Mutations in a minibinder against the ATP synthase epsilon chain

The surface that this binder covered on the ATP synthase epsilon chain was made mostly of β-strands, with hydrophobic side chains in the middle and charged residues and loops around them. The binder, 81 residues long, lay against it with two helices joined by a loop. All structures and outcomes described here are model predictions, and none has been checked by experiment.

Target sequence: MLKIKIITKNKTIESNLEANSIIMPTTLGPAGVLNNHDNMVILLNVGIAVVECVNEKRKYLIKNGVCKILNNSITLLCDNCETKEEINIKQAKMDKEKYQKEVDQININKDEYQKSYKKLEEAKFKIMMMEN

Starting binder: SEESEEEIEILKEPIELLEDAIETLETLLEALEKNEDPDDPDPPPIAKSNSKKGVKEIIKLIRERLQFYKEQLEELEEEEE

A model of the two together, with the target as the first chain:
Amino acid sequence: MLKIKIITKNKTIESNLEANSIIMPTTLGPAGVLNNHDNMVILLNVGIAVVECVNEKRKYLIKNGVCKILNNSITLLCDNCETKEEINIKQAKMDKEKYQKEVDQININKDEYQKSYKKLEEAKFKIMMMEN
Amino acid sequence: SEESEEEIEILKEPIELLEDAIETLETLLEALEKNEDPDDPDPPPIAKSNSKKGVKEIIKLIRERLQFYKEQLEELEEEEE
Repeated sequence: MLKIKIITKNKTIESNLEANSIIMPTTLGPAGVLNNHDNMVILLNVGIAVVECVNEKRKYLIKNGVCKILNNSITLLCDNCETKEEINIKQAKMDKEKYQKEVDQININKDEYQKSYKKLEEAKFKIMMMEN
Repeated sequence: SEESEEEIEILKEPIELLEDAIETLETLLEALEKNEDPDDPDPPPIAKSNSKKGVKEIIKLIRERLQFYKEQLEELEEEEE
């Protein structure tokens, strides 16, 4: 079984989560890890990490980071990590509507577009976290 | 303070992880460089899966993150001293 640790700079989200597999958002696209994976270092992108435990799936909204794989031990160091319980779905839906309007503005400049697009993407991921 | 001491202790683990990641990647980079022979037309299997430029870029990005965390650690340690 995999042993998964999820940390940020100031918090441990999971210290030793036992799992059959993990799919995580990497800069090279979604990556799946099973037992006996090669040792490696991977850069994480923004997205949803899905951990397949024995009786349940756990989902984590990851914002960039580094993943280290050593034998069956996987450590994710995230800039930010939110669980399903930490997400305010009403706020995420309001944020999606707000930032969608901002990215649709005809006169939006490139910097404002990038800021609003990132916030829109985050809101969409939060909504997806609440989906099955 | 107790909050600063706790923050320092928590921050050490991310720093150690990033240092280990850099060491792993530097070892990979050294292996890629040893197999880089101007007269050798075929790169080794590691070079096919990870380019020398790609590994260097990842090391750079991780070093930037490591430096950021080290600066935060230094600031916290100065508050205690």

At the start, the binder's first helix placed P14, L17, L18, A21 and L25 along target I7, V41, V66, T75 and L77. Its second helix brought I58, L61 and I62 against target L43. Binder E13, D20 and R65 formed salt bridges with target K5, K68 and D79, respectively. Each round mutated the template, meaning the best binder so far, and was compared with it.

In round 1, L17→F was favored by the calculation. The leucine, on the first helix, had touched target T75 and L77. Phenylalanine kept both and also reached V66, C67 and K68, suggesting that a broad nonpolar ring covered this stretch of sheet more completely. F17 entered the template.

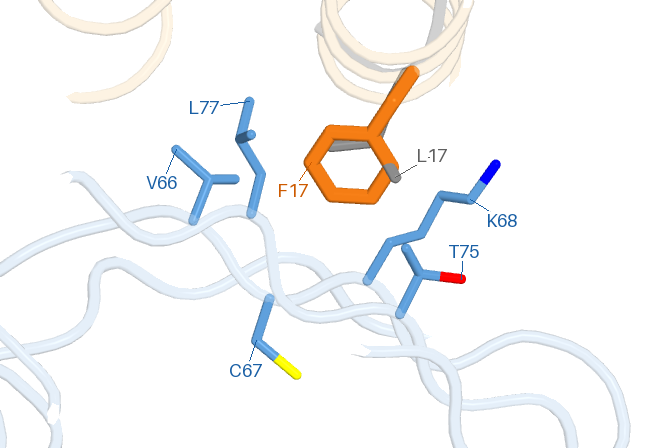
L17→F beside target V66, C67, K68, T75 and L77, with the old side chain in gray, the new one in orange and target residues in blue. Throughout, dashed lines are the polar contacts of just the one model drawn; the text follows the consensus of the predictions, so the two can differ.

Round 2 combined L25→A + I46→F + N50→R, and the calculation favored the set. Alanine still met target V41 from the first helix. In the loop, F46 lost the isoleucine's contact with target M40, which R50 only grazed. Elsewhere, binder T24 gained target K68 and binder L28 gained N39 and M40, while the D20 salt bridge and the contacts of A21 with target V41 and I62 with target L43 disappeared. The binder seemed to have shifted, and no single mutation could be credited. All three were carried forward.

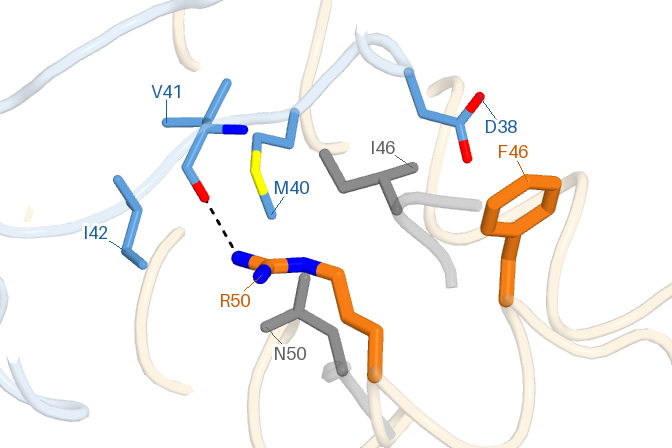
I46→F + N50→R near target D38, M40, V41 and I42, with the old binder laid onto the new pose.

E13→M + L18→W + A25→K + I58→W, in round 3, was strongly disfavored. The variant could not be placed reliably on the target, so its contacts were unknown. In the template, E13 paired with target K5, L18 lay against V66 and L77, and both A25 and I58 met V41. Losing a salt bridge while forcing two tryptophans and a charge onto this hydrophobic patch may have spoiled the fit. The template was unchanged.

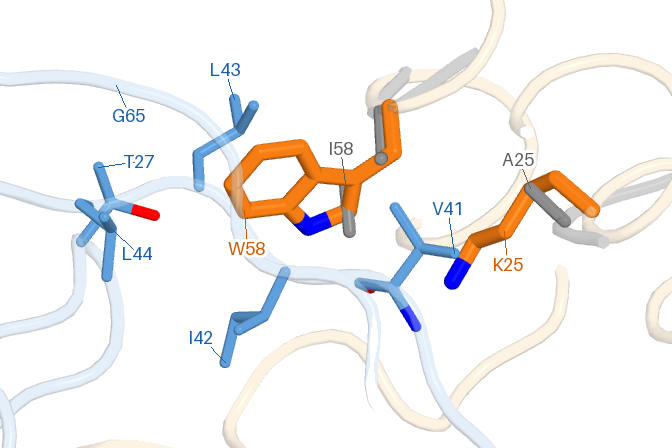
I58→W + A25→K laid onto the template's pose, near target T27, V41, I42, L43, L44 and G65.

The calculation favored round 4's I10→Q + P14→V + L28→K, all on the first helix. I10 had touched only target N10, whereas glutamine lay along K9, N10 and K11 and hydrogen-bonded to the backbone of T8 and K11. An amide suits such exposed backbone and was a plausible source of the gain, though it was not tested alone. V14 kept target L77 but lost K9, and removing proline may have steadied the helix. K28 merely brushed target N39, where leucine had rested on N39 and M40. Binder A21 regained target V41, and E13 lost target I7. This variant became the template.

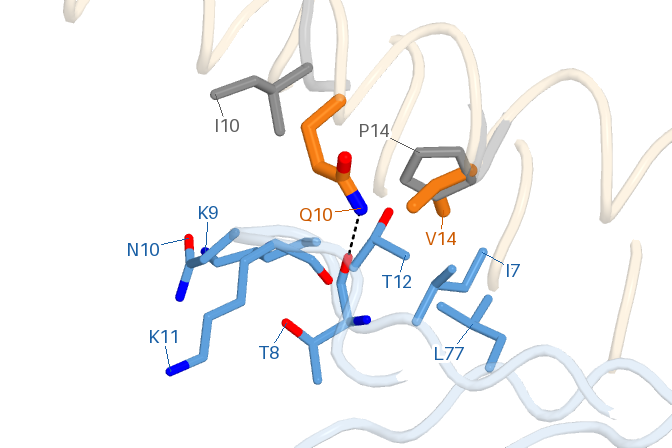
I10→Q + P14→V with target I7, T8, K9, N10, K11, T12 and L77.

Round 5 brought E7→Q + I15→V + S49→G + I62→V and was favored by the calculation. Near the start of the first helix, Q7 hydrogen-bonded to the backbone of target K9, where glutamate had made no lasting contact. Position 15 stayed off the interface. In the loop, glycine gave up the serine's contact with target I42 and only skimmed L28 and M40, while V62 on the second helix kept target V66. The new hydrogen bond was the most visible explanation, but its share was unknown. All four were kept.

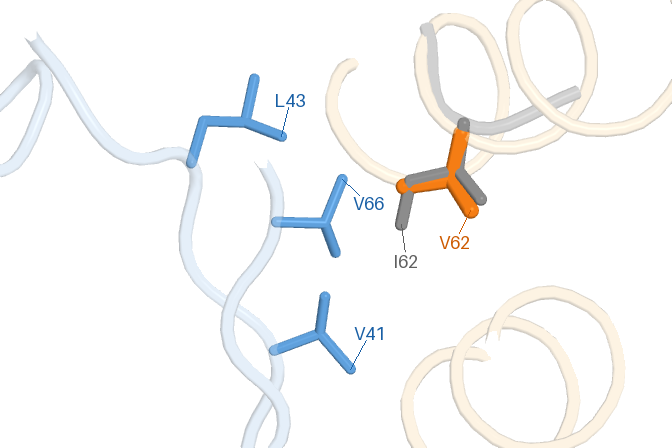
I62→V beside target V41, L43 and V66.

D20→E + K28→I + Q72→Y made no appreciable difference in round 6. The longer glutamate turned a faint contact with target K68 into a salt bridge, and isoleucine settled on N39 and M40, which lysine had hardly engaged. Y72, on the second helix, lost the glutamine's slight contact with target K9, while binder L11 moved against that lysine. The added contacts brought no net benefit, and the template stayed.

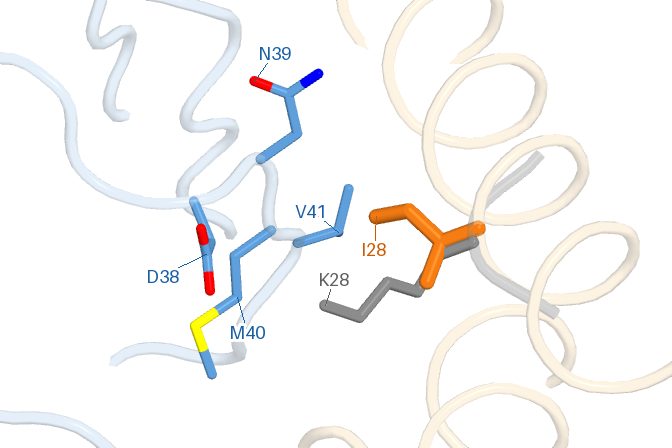
K28→I near target D38, N39, M40 and V41.

For round 7, L11→M + L61→A + Q72→E, the calculation had no preference. Methionine lay more fully against target K9 than leucine had, and E72 formed a salt bridge with the same residue. A61 still touched target L43, hinting that a large side chain was unnecessary there. None was kept.

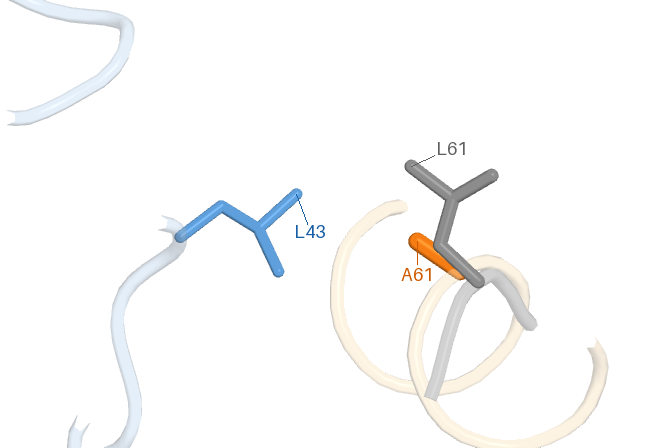
L61→A beside target L43.

Round 8, D20→W + G49→I + L61→I, was disfavored by the calculation. Tryptophan made only glancing contact with target K68, as aspartate had, and I61 kept target L43. I49 pressed against target L28 and I42, and binder F46 gained A31, M40 and I42, but T24 lost target K68. A bulkier loop may have gained its contacts at the first helix's expense, although the cause was not isolated. The set was dropped.

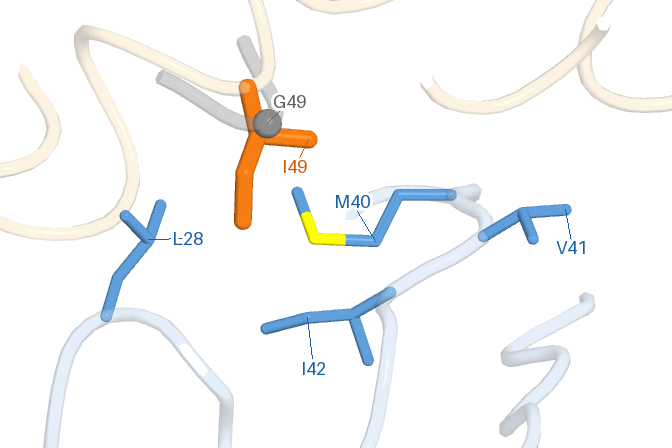
G49→I among target L28, M40, V41 and I42.

The calculation strongly disfavored A21→K + I58→P + Y69→L + Q72→R in round 9, and no trustworthy binding arrangement emerged. In the template, A21 sat against target V41 and K68, I58 against V41, and Y69 against K9, with Q72 just reaching that lysine. The mutations put positive charges near two target lysines, a proline into the second helix and a smaller side chain in place of the tyrosine. Any of these could have contributed, and all were discarded.

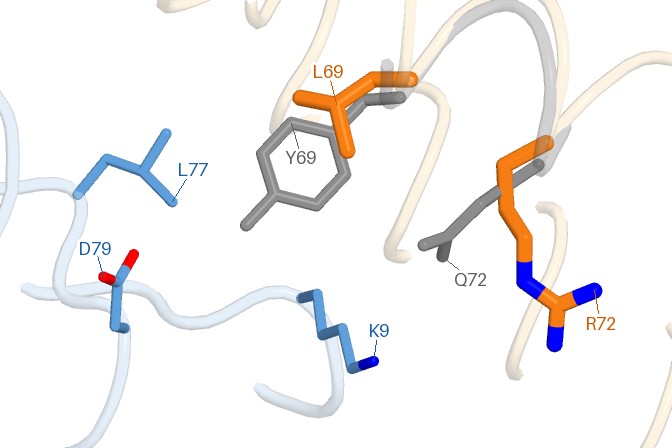
Y69→L + Q72→R laid onto the template's pose, near target K9, L77 and D79.

With L32→A + L61→A + Q72→E, round 10 came out level with the template. Position 32 on the first helix made no stable target contact in either form. A61 again held target L43, E72 again paired with K9, and binder K28 drew closer to target N39. The template was retained.

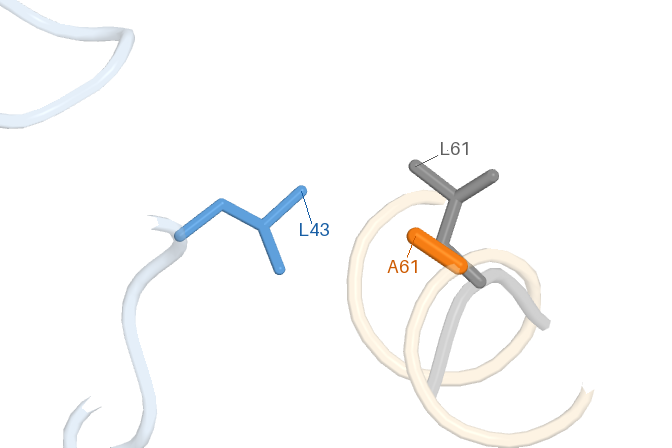
L61→A next to target L43.

In round 11, L11→P + E13→F + F17→Y + A21→F was strongly disfavored. Y17 kept the phenylalanine's contacts, added target I7 and hydrogen-bonded to the backbone of K68 and T75. F21 extended the alanine's reach to target V66 and C67. However, F13 lost the salt bridge to target K5, binder Q7 lost its hydrogen bond, and L18 and V62 both left target V66. P11 still only grazed target K9. Proline may have distorted the first helix, and the ring at 21 may have crowded its neighbors off the sheet. Nothing was carried forward.

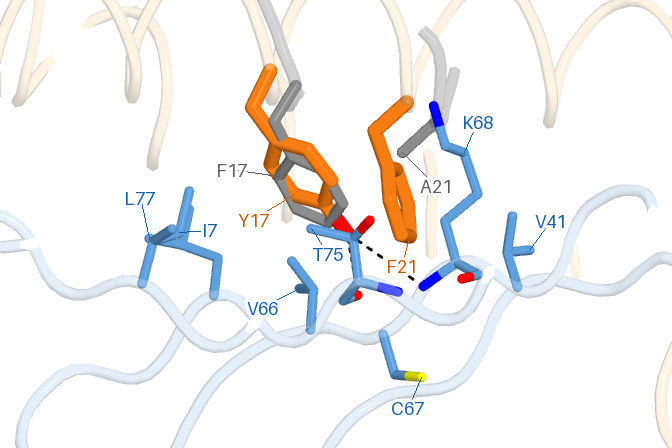
F17→Y + A21→F with target I7, V41, V66, C67, K68, T75 and L77.

K48→L alone, in round 12, was neither favored nor disfavored. Leucine rested on target L28, which lysine had only brushed from the binder's loop. This hydrophobic contact apparently mattered little, and it was not adopted.

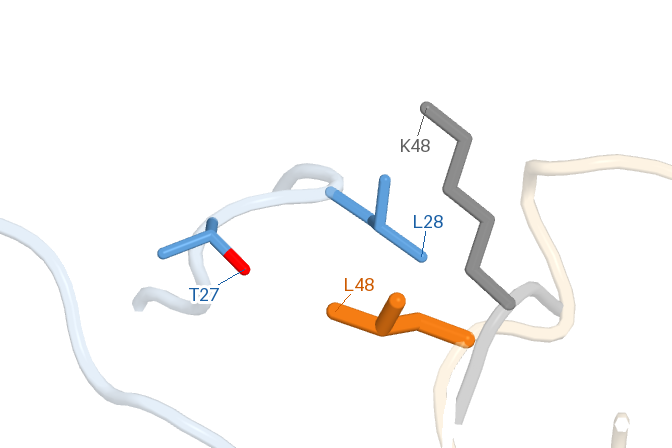
K48→L near target T27 and L28.

Round 13 tried A47→Y + E57→I + Q72→E with essentially no effect. Neither loop position 47 nor second-helix position 57 held the target before or after, leaving the salt bridge from E72 to target K9 as the only new contact. The template stood.

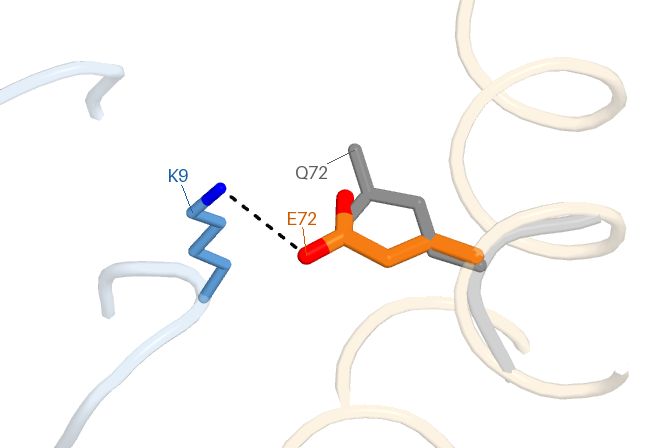
Q72→E beside target K9.

E6→K + E57→I + Q72→E left the outcome about the same in round 14. Positions 6 and 57 remained off the interface, and E72 paired with target K9 once more. Water competes well for charged groups at an interface's edge, which might explain the lack of benefit. These mutations were set aside.

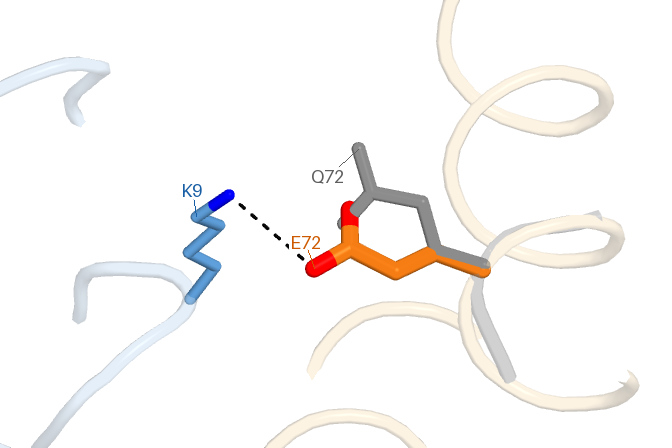
Q72→E with target K9.

The calculation was indifferent to round 15's A47→Y + K48→L + Q72→E. Y47 found no partner, while L48 met target L28 and E72 bridged to target K9. Even together, these two peripheral contacts did not displace the template.

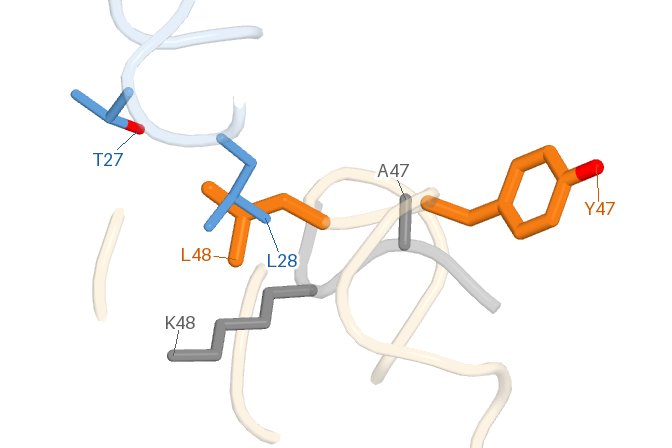
K48→L + A47→Y near target T27 and L28.

Round 16, F68→A, was neutral. Neither side chain engaged the target from this second-helix position, so the ring seemed dispensable for predicted binding. The template kept its phenylalanine.

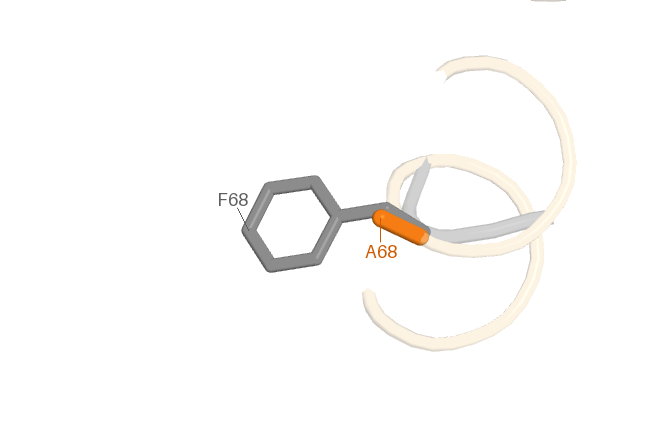
F68→A, with no target residue close enough to be drawn.

K28→R + E30→A + L61→A + E71→K produced no clear change in round 17. Arginine hydrogen-bonded to the backbone of target N39 and lay against M40, where lysine had only skimmed D38 and N39. Positions 30 and 71 stayed clear of the target, and A61 kept target L43. The contacts did not explain why the new hydrogen bond brought no gain, and the set was not kept.

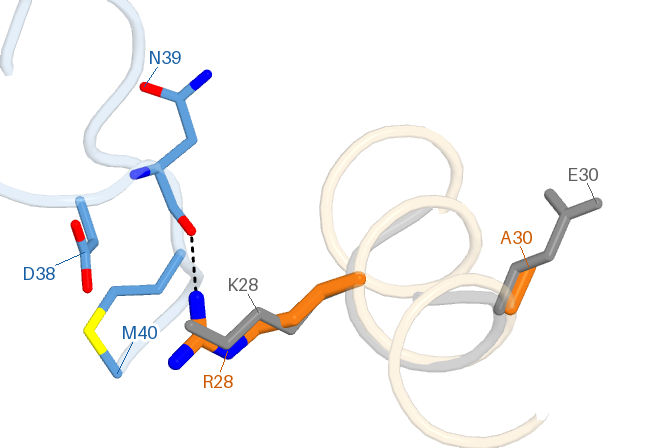
K28→R + E30→A near target D38, N39 and M40.

The best design was therefore the template from round 5, carrying the mutations of rounds 1, 2, 4 and 5. The calculation strongly favored it over the starting binder and predicted its interface with confidence.

Final binder: SEESEEQIEQLKEVVEFLEDAIETAETKLEALEKNEDPDDPDPPPFAKGRSKKGVKEIIKLVRERLQFYKEQLEELEEEEE

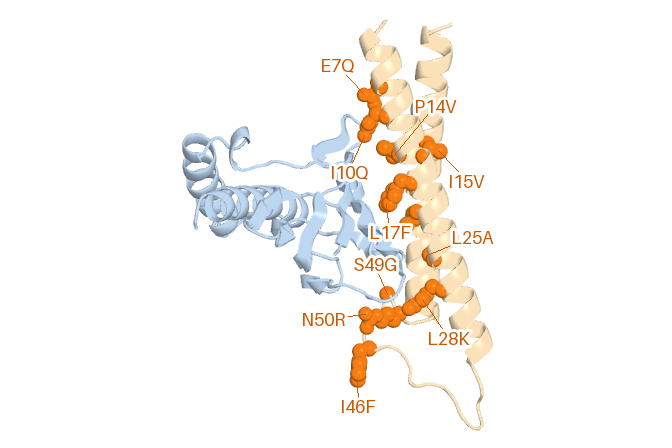
The whole final complex, with the target in pale blue, the binder in pale orange and side chains that differ from the start as orange spheres.

The predictions favor a binder that covers target V41, V66 and L77 with close-fitting nonpolar side chains. Phenylalanine at binder position 17 was the only gain traced to a single mutation. Around it sat aliphatic V14, L18, I58 and V62, with small A21, T24 and A25 over target V41. At the edge, the favored design used glutamines at 7 and 10 to hydrogen-bond to the backbone of target T8, K9 and K11, with Q10 also bonding to T12. It retained salt bridges from E13 to target K5 and from R65 to target D79, and Y69 against target K9.

The predictions argue against large or charged residues at 21 and 25, tryptophan at 18 or 58, new prolines in the helices and loss of E13, with less concern over bulk at 20 or 49. Each warning rests on combined mutations only. Position 61 tolerated alanine, and extra contacts from positions 28, 48 and 72 brought no predicted advantage.